Client: The target is a TusA family sulfurtransferase from Alphaproteobacteria: MQYRFGTSSKESSIVENIADQFLDITSLVCPMTFVRTKLAIERLNSGQTLEVRMNYGEPSRNVPASLREHGYIVADLQPENPASPDGVQRLLVKKP

The starting binder is an 87-residue minibinder: EKHFFKEKKKKKKKKGKRDDIYKMKKLFKAYLGDDDNEDYKEVFEEFFEQMPDEELEEILEDPELVKEFIKQLKEFVKERIKRRKKN

A model of the two together, with the target as the first chain:
Amino acid sequence: MQYRFGTSSKESSIVENIADQFLDITSLVCPMTFVRTKLAIERLNSGQTLEVRMNYGEPSRNVPASLREHGYIVADLQPENPASPDGVQRLLVKKP
Amino acid sequence: EKHFFKEKKKKKKKKGKRDDIYKMKKLFKAYLGDDDNEDYKEVFEEFFEQMPDEELEEILEDPELVKEFIKQLKEFVKERIKRRKKN
Repeated sequence: MQYRFGTSSKESSIVENIADQFLDITSLVCPMTFVRTKLAIERLNSGQTLEVRMNYGEPSRNVPASLREHGYIVADLQPENPASPDGVQRLLVKKP
Repeated sequence: EKHFFKEKKKKKKKKGKRDDIYKMKKLFKAYLGDDDNEDYKEVFEEFFEQMPDEELEEILEDPELVKEFIKQLKEFVKERIKRRKKN
């Protein structure tokens, strides 16, 4: 998956990604979607990345927003299947 | 037999989960104050019964996670009650 960071900047970077860790939260609901993601990131070393698989809807709105609020480096969401933009979403998060 | 060992751990986890659920209920009630809305109570109990024991324990050990968990759970319960009334 290719990810983009810095959505408010002209100089967005595209990162080809082999994430250091992977987390699937498609079986979870709020607030566990955020809590499990935060716990997984806390287990990383600084500079490492986590790829998160989540459902479209409330999780894909809440998890990225809450992570950014907590100071993590969060890429733009990408649909897992480009033909299904409202399908399962993937997110890359970097521990600062 | 690992089956017996697994069953023993399940029973211990289940007892510990009830204590953790009680703690979380106290924290949630204290955070909300004297909210008389009984609708959130039903969703709260169902939600916590389905939560993995280890996650509940990890949340309770971290005060910042407890605060964020209660904050987001409040919003989740409000949205669920809203949808029930719409139907």

Where is the site?

Consultant: It spans the target's loop residues V29 and C30 and helical residues P31, M32, F34, V35, R36, K38, L39, E42, R43, E58, N62, S66, E69 and H70. Nothing here is measured: all structures and binding effects are computed. The starting binder, our initial working design, has no reliable placement on the target.

Client: Explain what E55→M + E58→K + Q72→F does to binding.

Consultant: It is predicted to impair binding. Binder helix 3 loses two acids and helix 4 gains an aromatic ring, but the placement remains uncertain, so contacts offer no explanation.

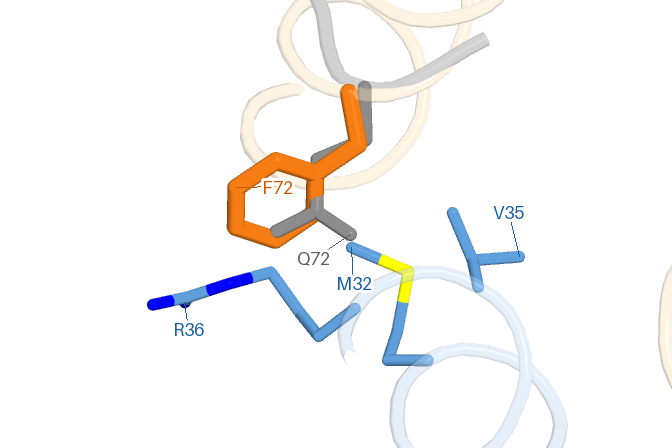
Q72→F near target M32, V35 and R36, with the old binder overlaid on the new pose; old side chains are gray, new ones orange and target residues blue. The close-ups each come from a single predicted structure, whose polar contacts are dashed; the description keeps to bonds found in a majority of the models.

Client: True or false: L65→V + L73→Y + F76→D binds less tightly than the working design.

Consultant: True, by prediction. Helix 4 gets a smaller hydrophobe, a bulky phenol and a charge in place of a ring. Neither design docks convincingly, so the cause is unclear.

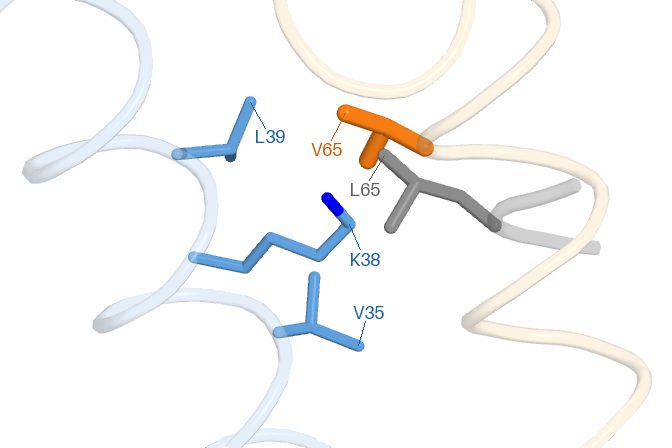
L65→V near target V35, K38 and L39.

Client: Does the binder do better with L65→F alone?

Consultant: No, predicted binding is about the same. The binder does find a placement, with the ring against target V35, K38 and L39, but the starting sequence stays the working design.

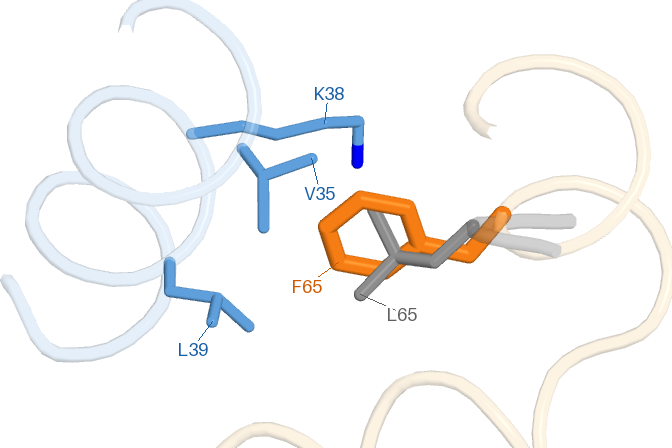
L65→F beside target V35, K38 and L39.

Client: What does E58→M + F69→H + L73→Y do?

Consultant: It weakens modelled binding. Helix 3 loses a charge and two helix 4 hydrophobes become more polar, with no trustworthy pose to show which matters.

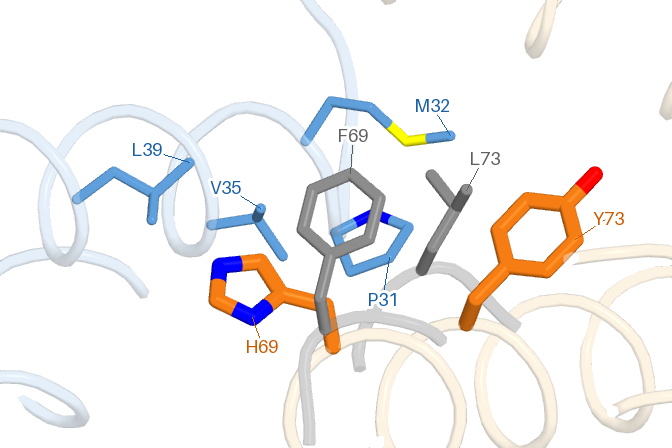
F69→H + L73→Y near target P31, M32, V35 and L39, with the old binder overlaid on the new pose.

Client: True or false: F47→W + E68→K + F76→Y loosens binding.

Consultant: True, in the prediction. Rings grow in helices 2 and 4, and position 68 reverses charge. Docking stays unresolved, leaving the loss unexplained.

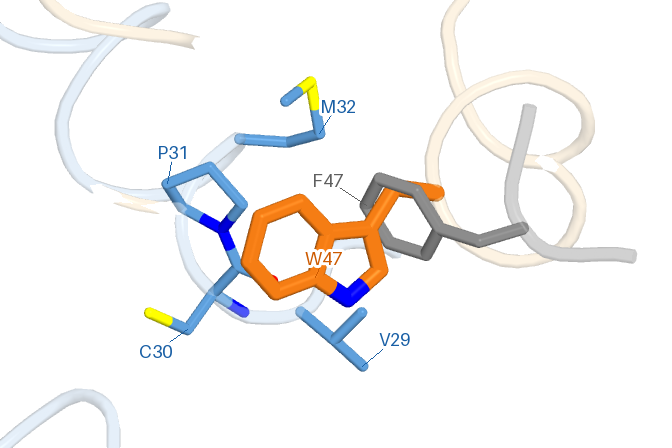
F47→W near target V29, C30, P31 and M32.

Client: Is binding better with E68→T?

Consultant: Yes, it is predicted to be better, and this becomes the working design. The binder now settles into place, with T68 in helix 4 resting on target F34 and hydrogen-bonding to target H70. Threonine's methyl and hydroxyl plausibly suit these neighbours better than a long, charged glutamate.

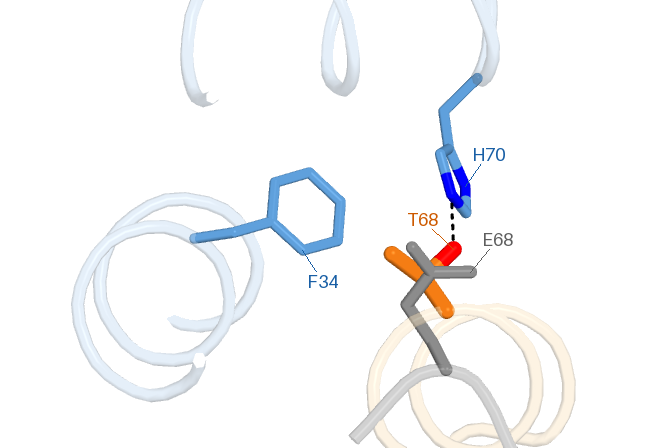
E68→T with target F34 and H70.

Client: Explain the effect of E55→M + E64→Q + L65→Y.

Consultant: It impairs predicted binding, and the pose becomes uncertain. In the working design, E55 forms a salt bridge with target R36, E64 grazes target H70, and L65 lies against target F34, V35, K38 and L39. Losing the bridge or putting a hydroxyl in that largely nonpolar patch could be responsible.

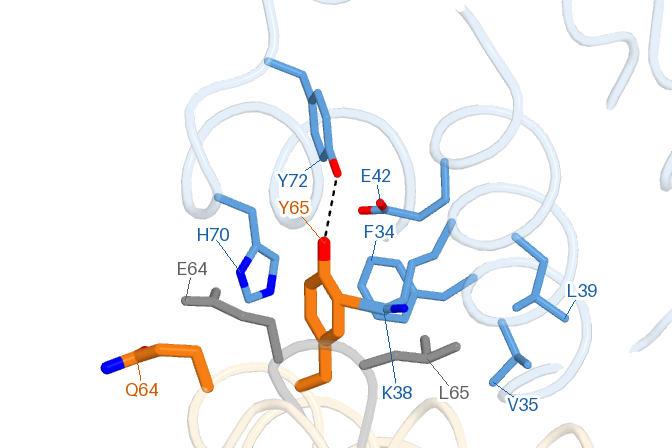
L65→Y + E64→Q near target F34, V35, K38, L39, E42, H70 and Y72.

Client: True or false: F69→L binds less tightly.

Consultant: True, as modelled, and the binder loses its defined placement. F69 in helix 4 covers target P31 and V35. Leucine is also hydrophobic, so the ring's size or flat shape probably matters.

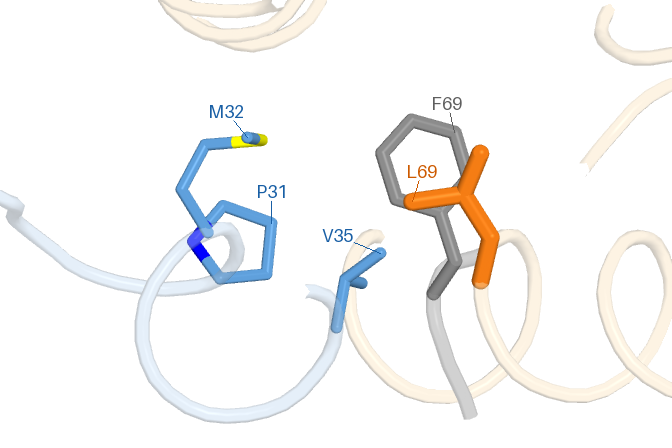
F69→L near target P31, M32 and V35.

Client: Does E79→R improve binding?

Consultant: Yes, the model favors it, and it carries forward. E79 in helix 4 has no lasting target contact, whereas arginine just reaches target E58, plausibly adding charge attraction. Elsewhere, the binder's own E58 gains a salt bridge with target R43.

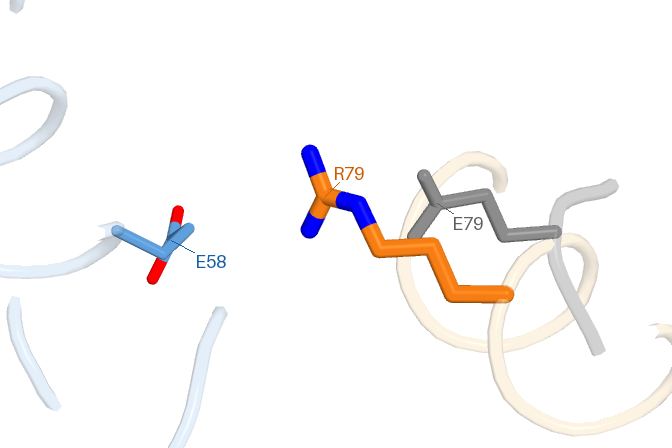
E79→R with target E58.

Client: What does F69→A do to binding?

Consultant: It lowers predicted binding. Alanine only brushes target P31 and V35, the pose shifts, and binder T68 loses its hydrogen bond to target H70. As with leucine, a smaller side chain seems unable to replace the ring.

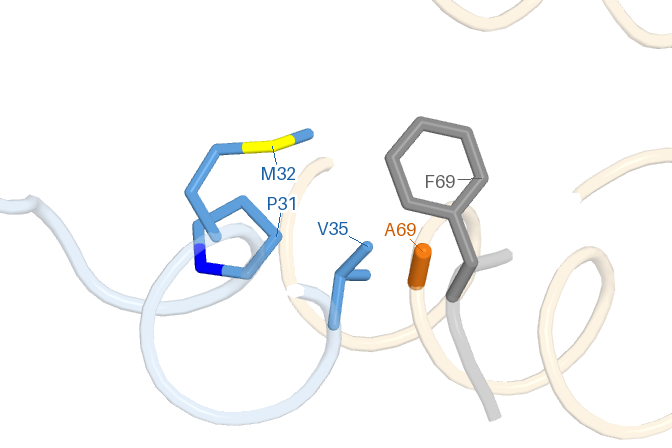
F69→A near target P31, M32 and V35.

Client: True or false: E64→L weakens binding.

Consultant: False; computed binding is roughly equal. Leucine in helix 4 leans on target H70, which glutamate only skims, but the fuller contact brings no clear gain and the working design stands.

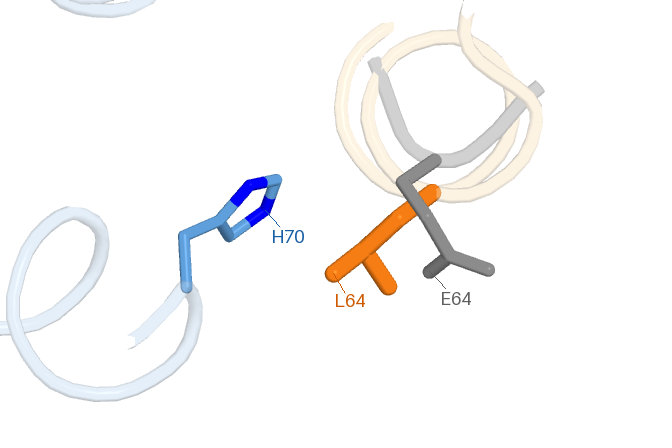
E64→L with target H70.

Client: Does the binder bind better with K17→R + E64→L + L65→F?

Consultant: Yes, better by prediction, and all three are kept. Position 17 in helix 1 has no steady target contact either way. L64 rests on target H70, and F65 covers target F34, V35 and K38, without leucine's contact to target L39. Binder R79 now forms a salt bridge with target E58, and binder E55 trades target M32 for L39. Binder E58 loses its bridge to target R43, and binder Q72 its hydrogen bond to target N62.

E64→L and L65→F each look neutral alone in earlier designs, so no single change can take the credit.

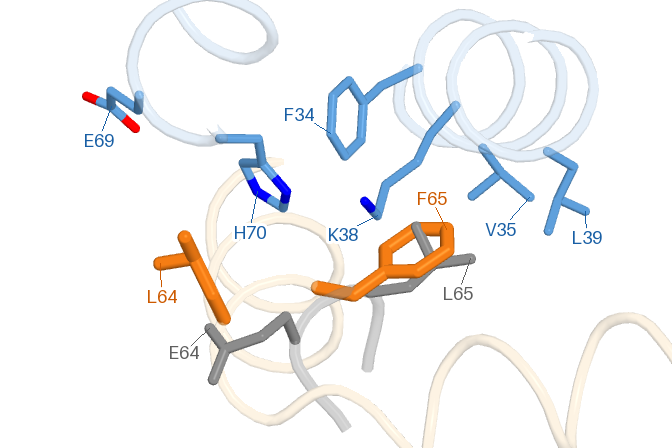
L65→F + E64→L near target F34, V35, K38, L39, E69 and H70.

Client: Explain what F65→Q does.

Consultant: It severely impairs predicted binding and leaves no dependable pose. A polar amide is probably a poor substitute for the ring against target F34, V35 and the hydrocarbon stem of K38.

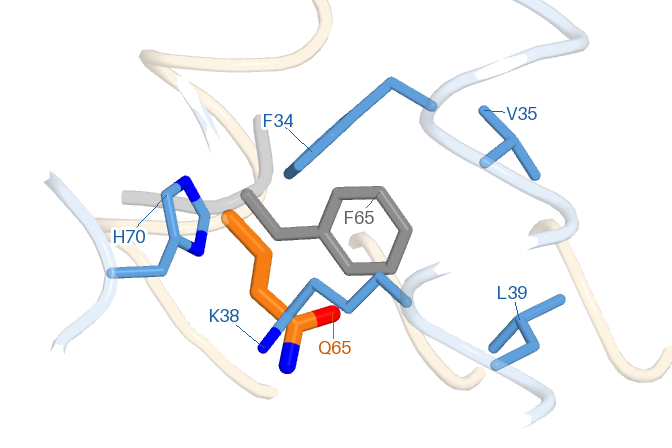
F65→Q near target F34, V35, K38, L39 and H70, with the variant overlaid on the earlier pose.

Client: True or false: F65→Y + L73→F + R79→Q binds less tightly.

Consultant: True, far less tightly in the model, with docking now uncertain. It adds a hydroxyl at the patch around target F34, enlarges the residue touching target P31, and removes the charge paired with target E58. Any of these could contribute.

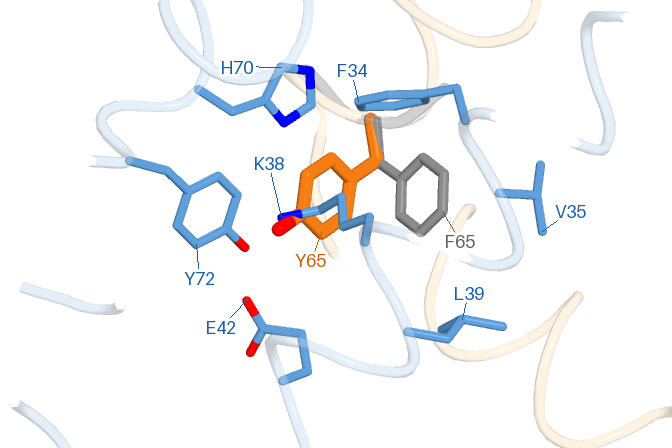
F65→Y near target F34, V35, K38, L39, E42, H70 and Y72, with the variant overlaid on the earlier pose.

Client: Is E55→L an improvement?

Consultant: No, expected binding is about the same, so E55 stays in helix 3. Leucine gives up the salt bridge to target R36, still touches target R36 and L39, and adds target V35. Extra nonpolar contact may offset the lost charge pair.

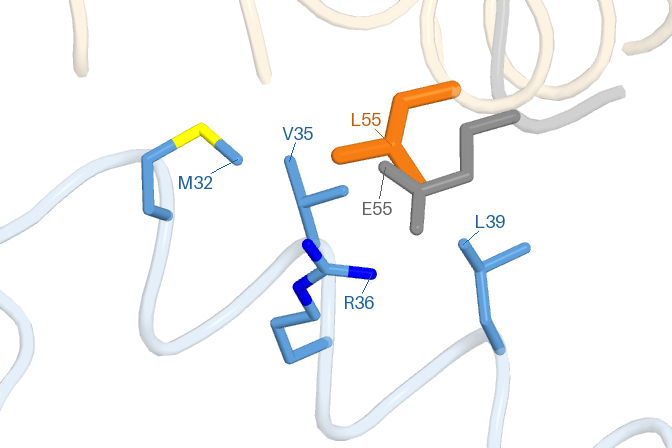
E55→L near target M32, V35, R36 and L39.

Client: What is the effect of Q50→M + M51→L + D62→Y?

Consultant: It enhances predicted binding and becomes the working design. M50 in helix 2 lightly touches target M32 and R36, where glutamine has no steady contact. In the loops, L51 keeps methionine's contact with target M32, while Y62 replaces a salt bridge to target K38 with slight contact to target E42. Binder L73 loses contact with target P31. These contacts don't readily explain the gain.

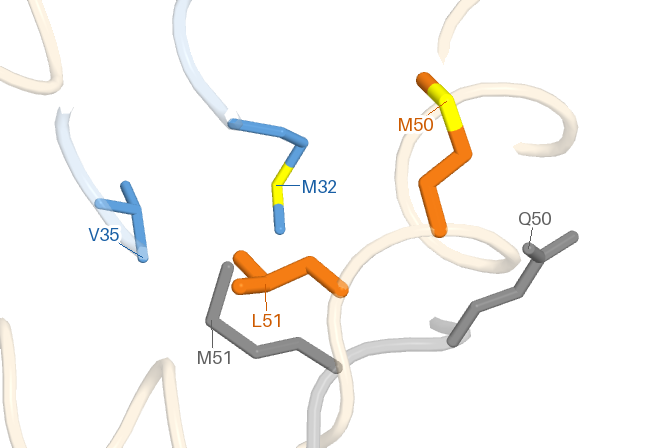
M51→L + Q50→M near target M32 and V35.

Client: True or false: D53→N + E75→Q + F76→S reduces binding.

Consultant: True; the predicted drop is large. Position 53 in helix 3 still makes no steady contact, and Q75 in helix 4 newly skims target E58 and N62. F76 covers target V29 and P31, whereas serine only grazes target C30 and E58. Binder I59 and Y62 gain contacts with target L39 and K38 respectively, while binder E55 stops resting against target R36. Losing the ring is a likely cause, though it is not isolated.

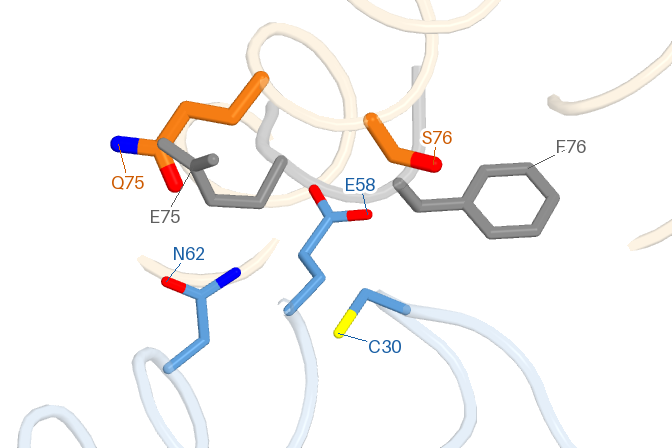
F76→S + E75→Q near target C30, E58 and N62, with the old binder overlaid on the new pose.

Client: Which design comes out best?

Consultant: The one carrying K17→R + Q50→M + M51→L + D62→Y + E64→L + L65→F + E68→T + E79→R. It has a confidently modelled interface and is predicted to bind far better than the start.

Its sequence is: EKHFFKEKKKKKKKKGRRDDIYKMKKLFKAYLGDDDNEDYKEVFEEFFEMLPDEELEEILEYPLFVKTFIKQLKEFVKRRIKRRKKN

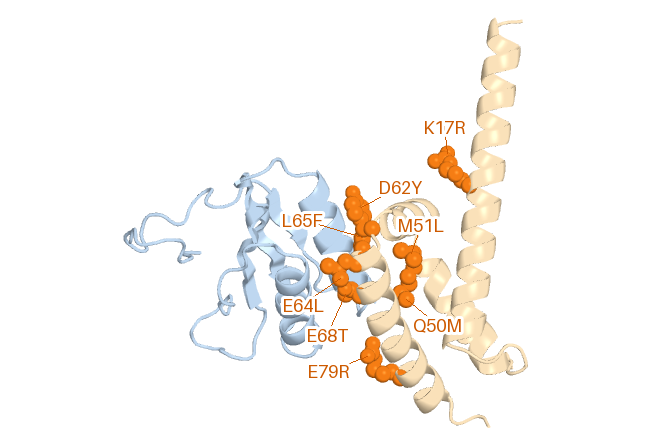
The final complex, with the target pale blue, the binder pale orange and side chains that differ from the start as orange spheres.

Client: What does this target want from a binder?

Consultant: The predictions favor a hydrophobic face, mostly from helix 4. Binder F69 covers target P31 and V35, F65 covers target F34, V35, K38 and L39, and F76 covers target V29 and P31. Leucine also serves at 65. Binder F47 and L51 meet target M32, I59 meets target V35, and L64 meets target H70.

Around that face, they favor threonine at 68, hydrogen-bonded to target H70, and arginine at 79, paired with target E58. In the final model, binder Q72 hydrogen-bonds to target S66, and binder E55 and E58 pair with target R36 and R43 respectively, although leucine does about as well at 55.

They argue against shrinking F69 or putting glutamine at 65. Tyrosine at 65, aromatics at 73 and replacements for F76 also fare poorly, but only alongside other changes, so those warnings are less certain.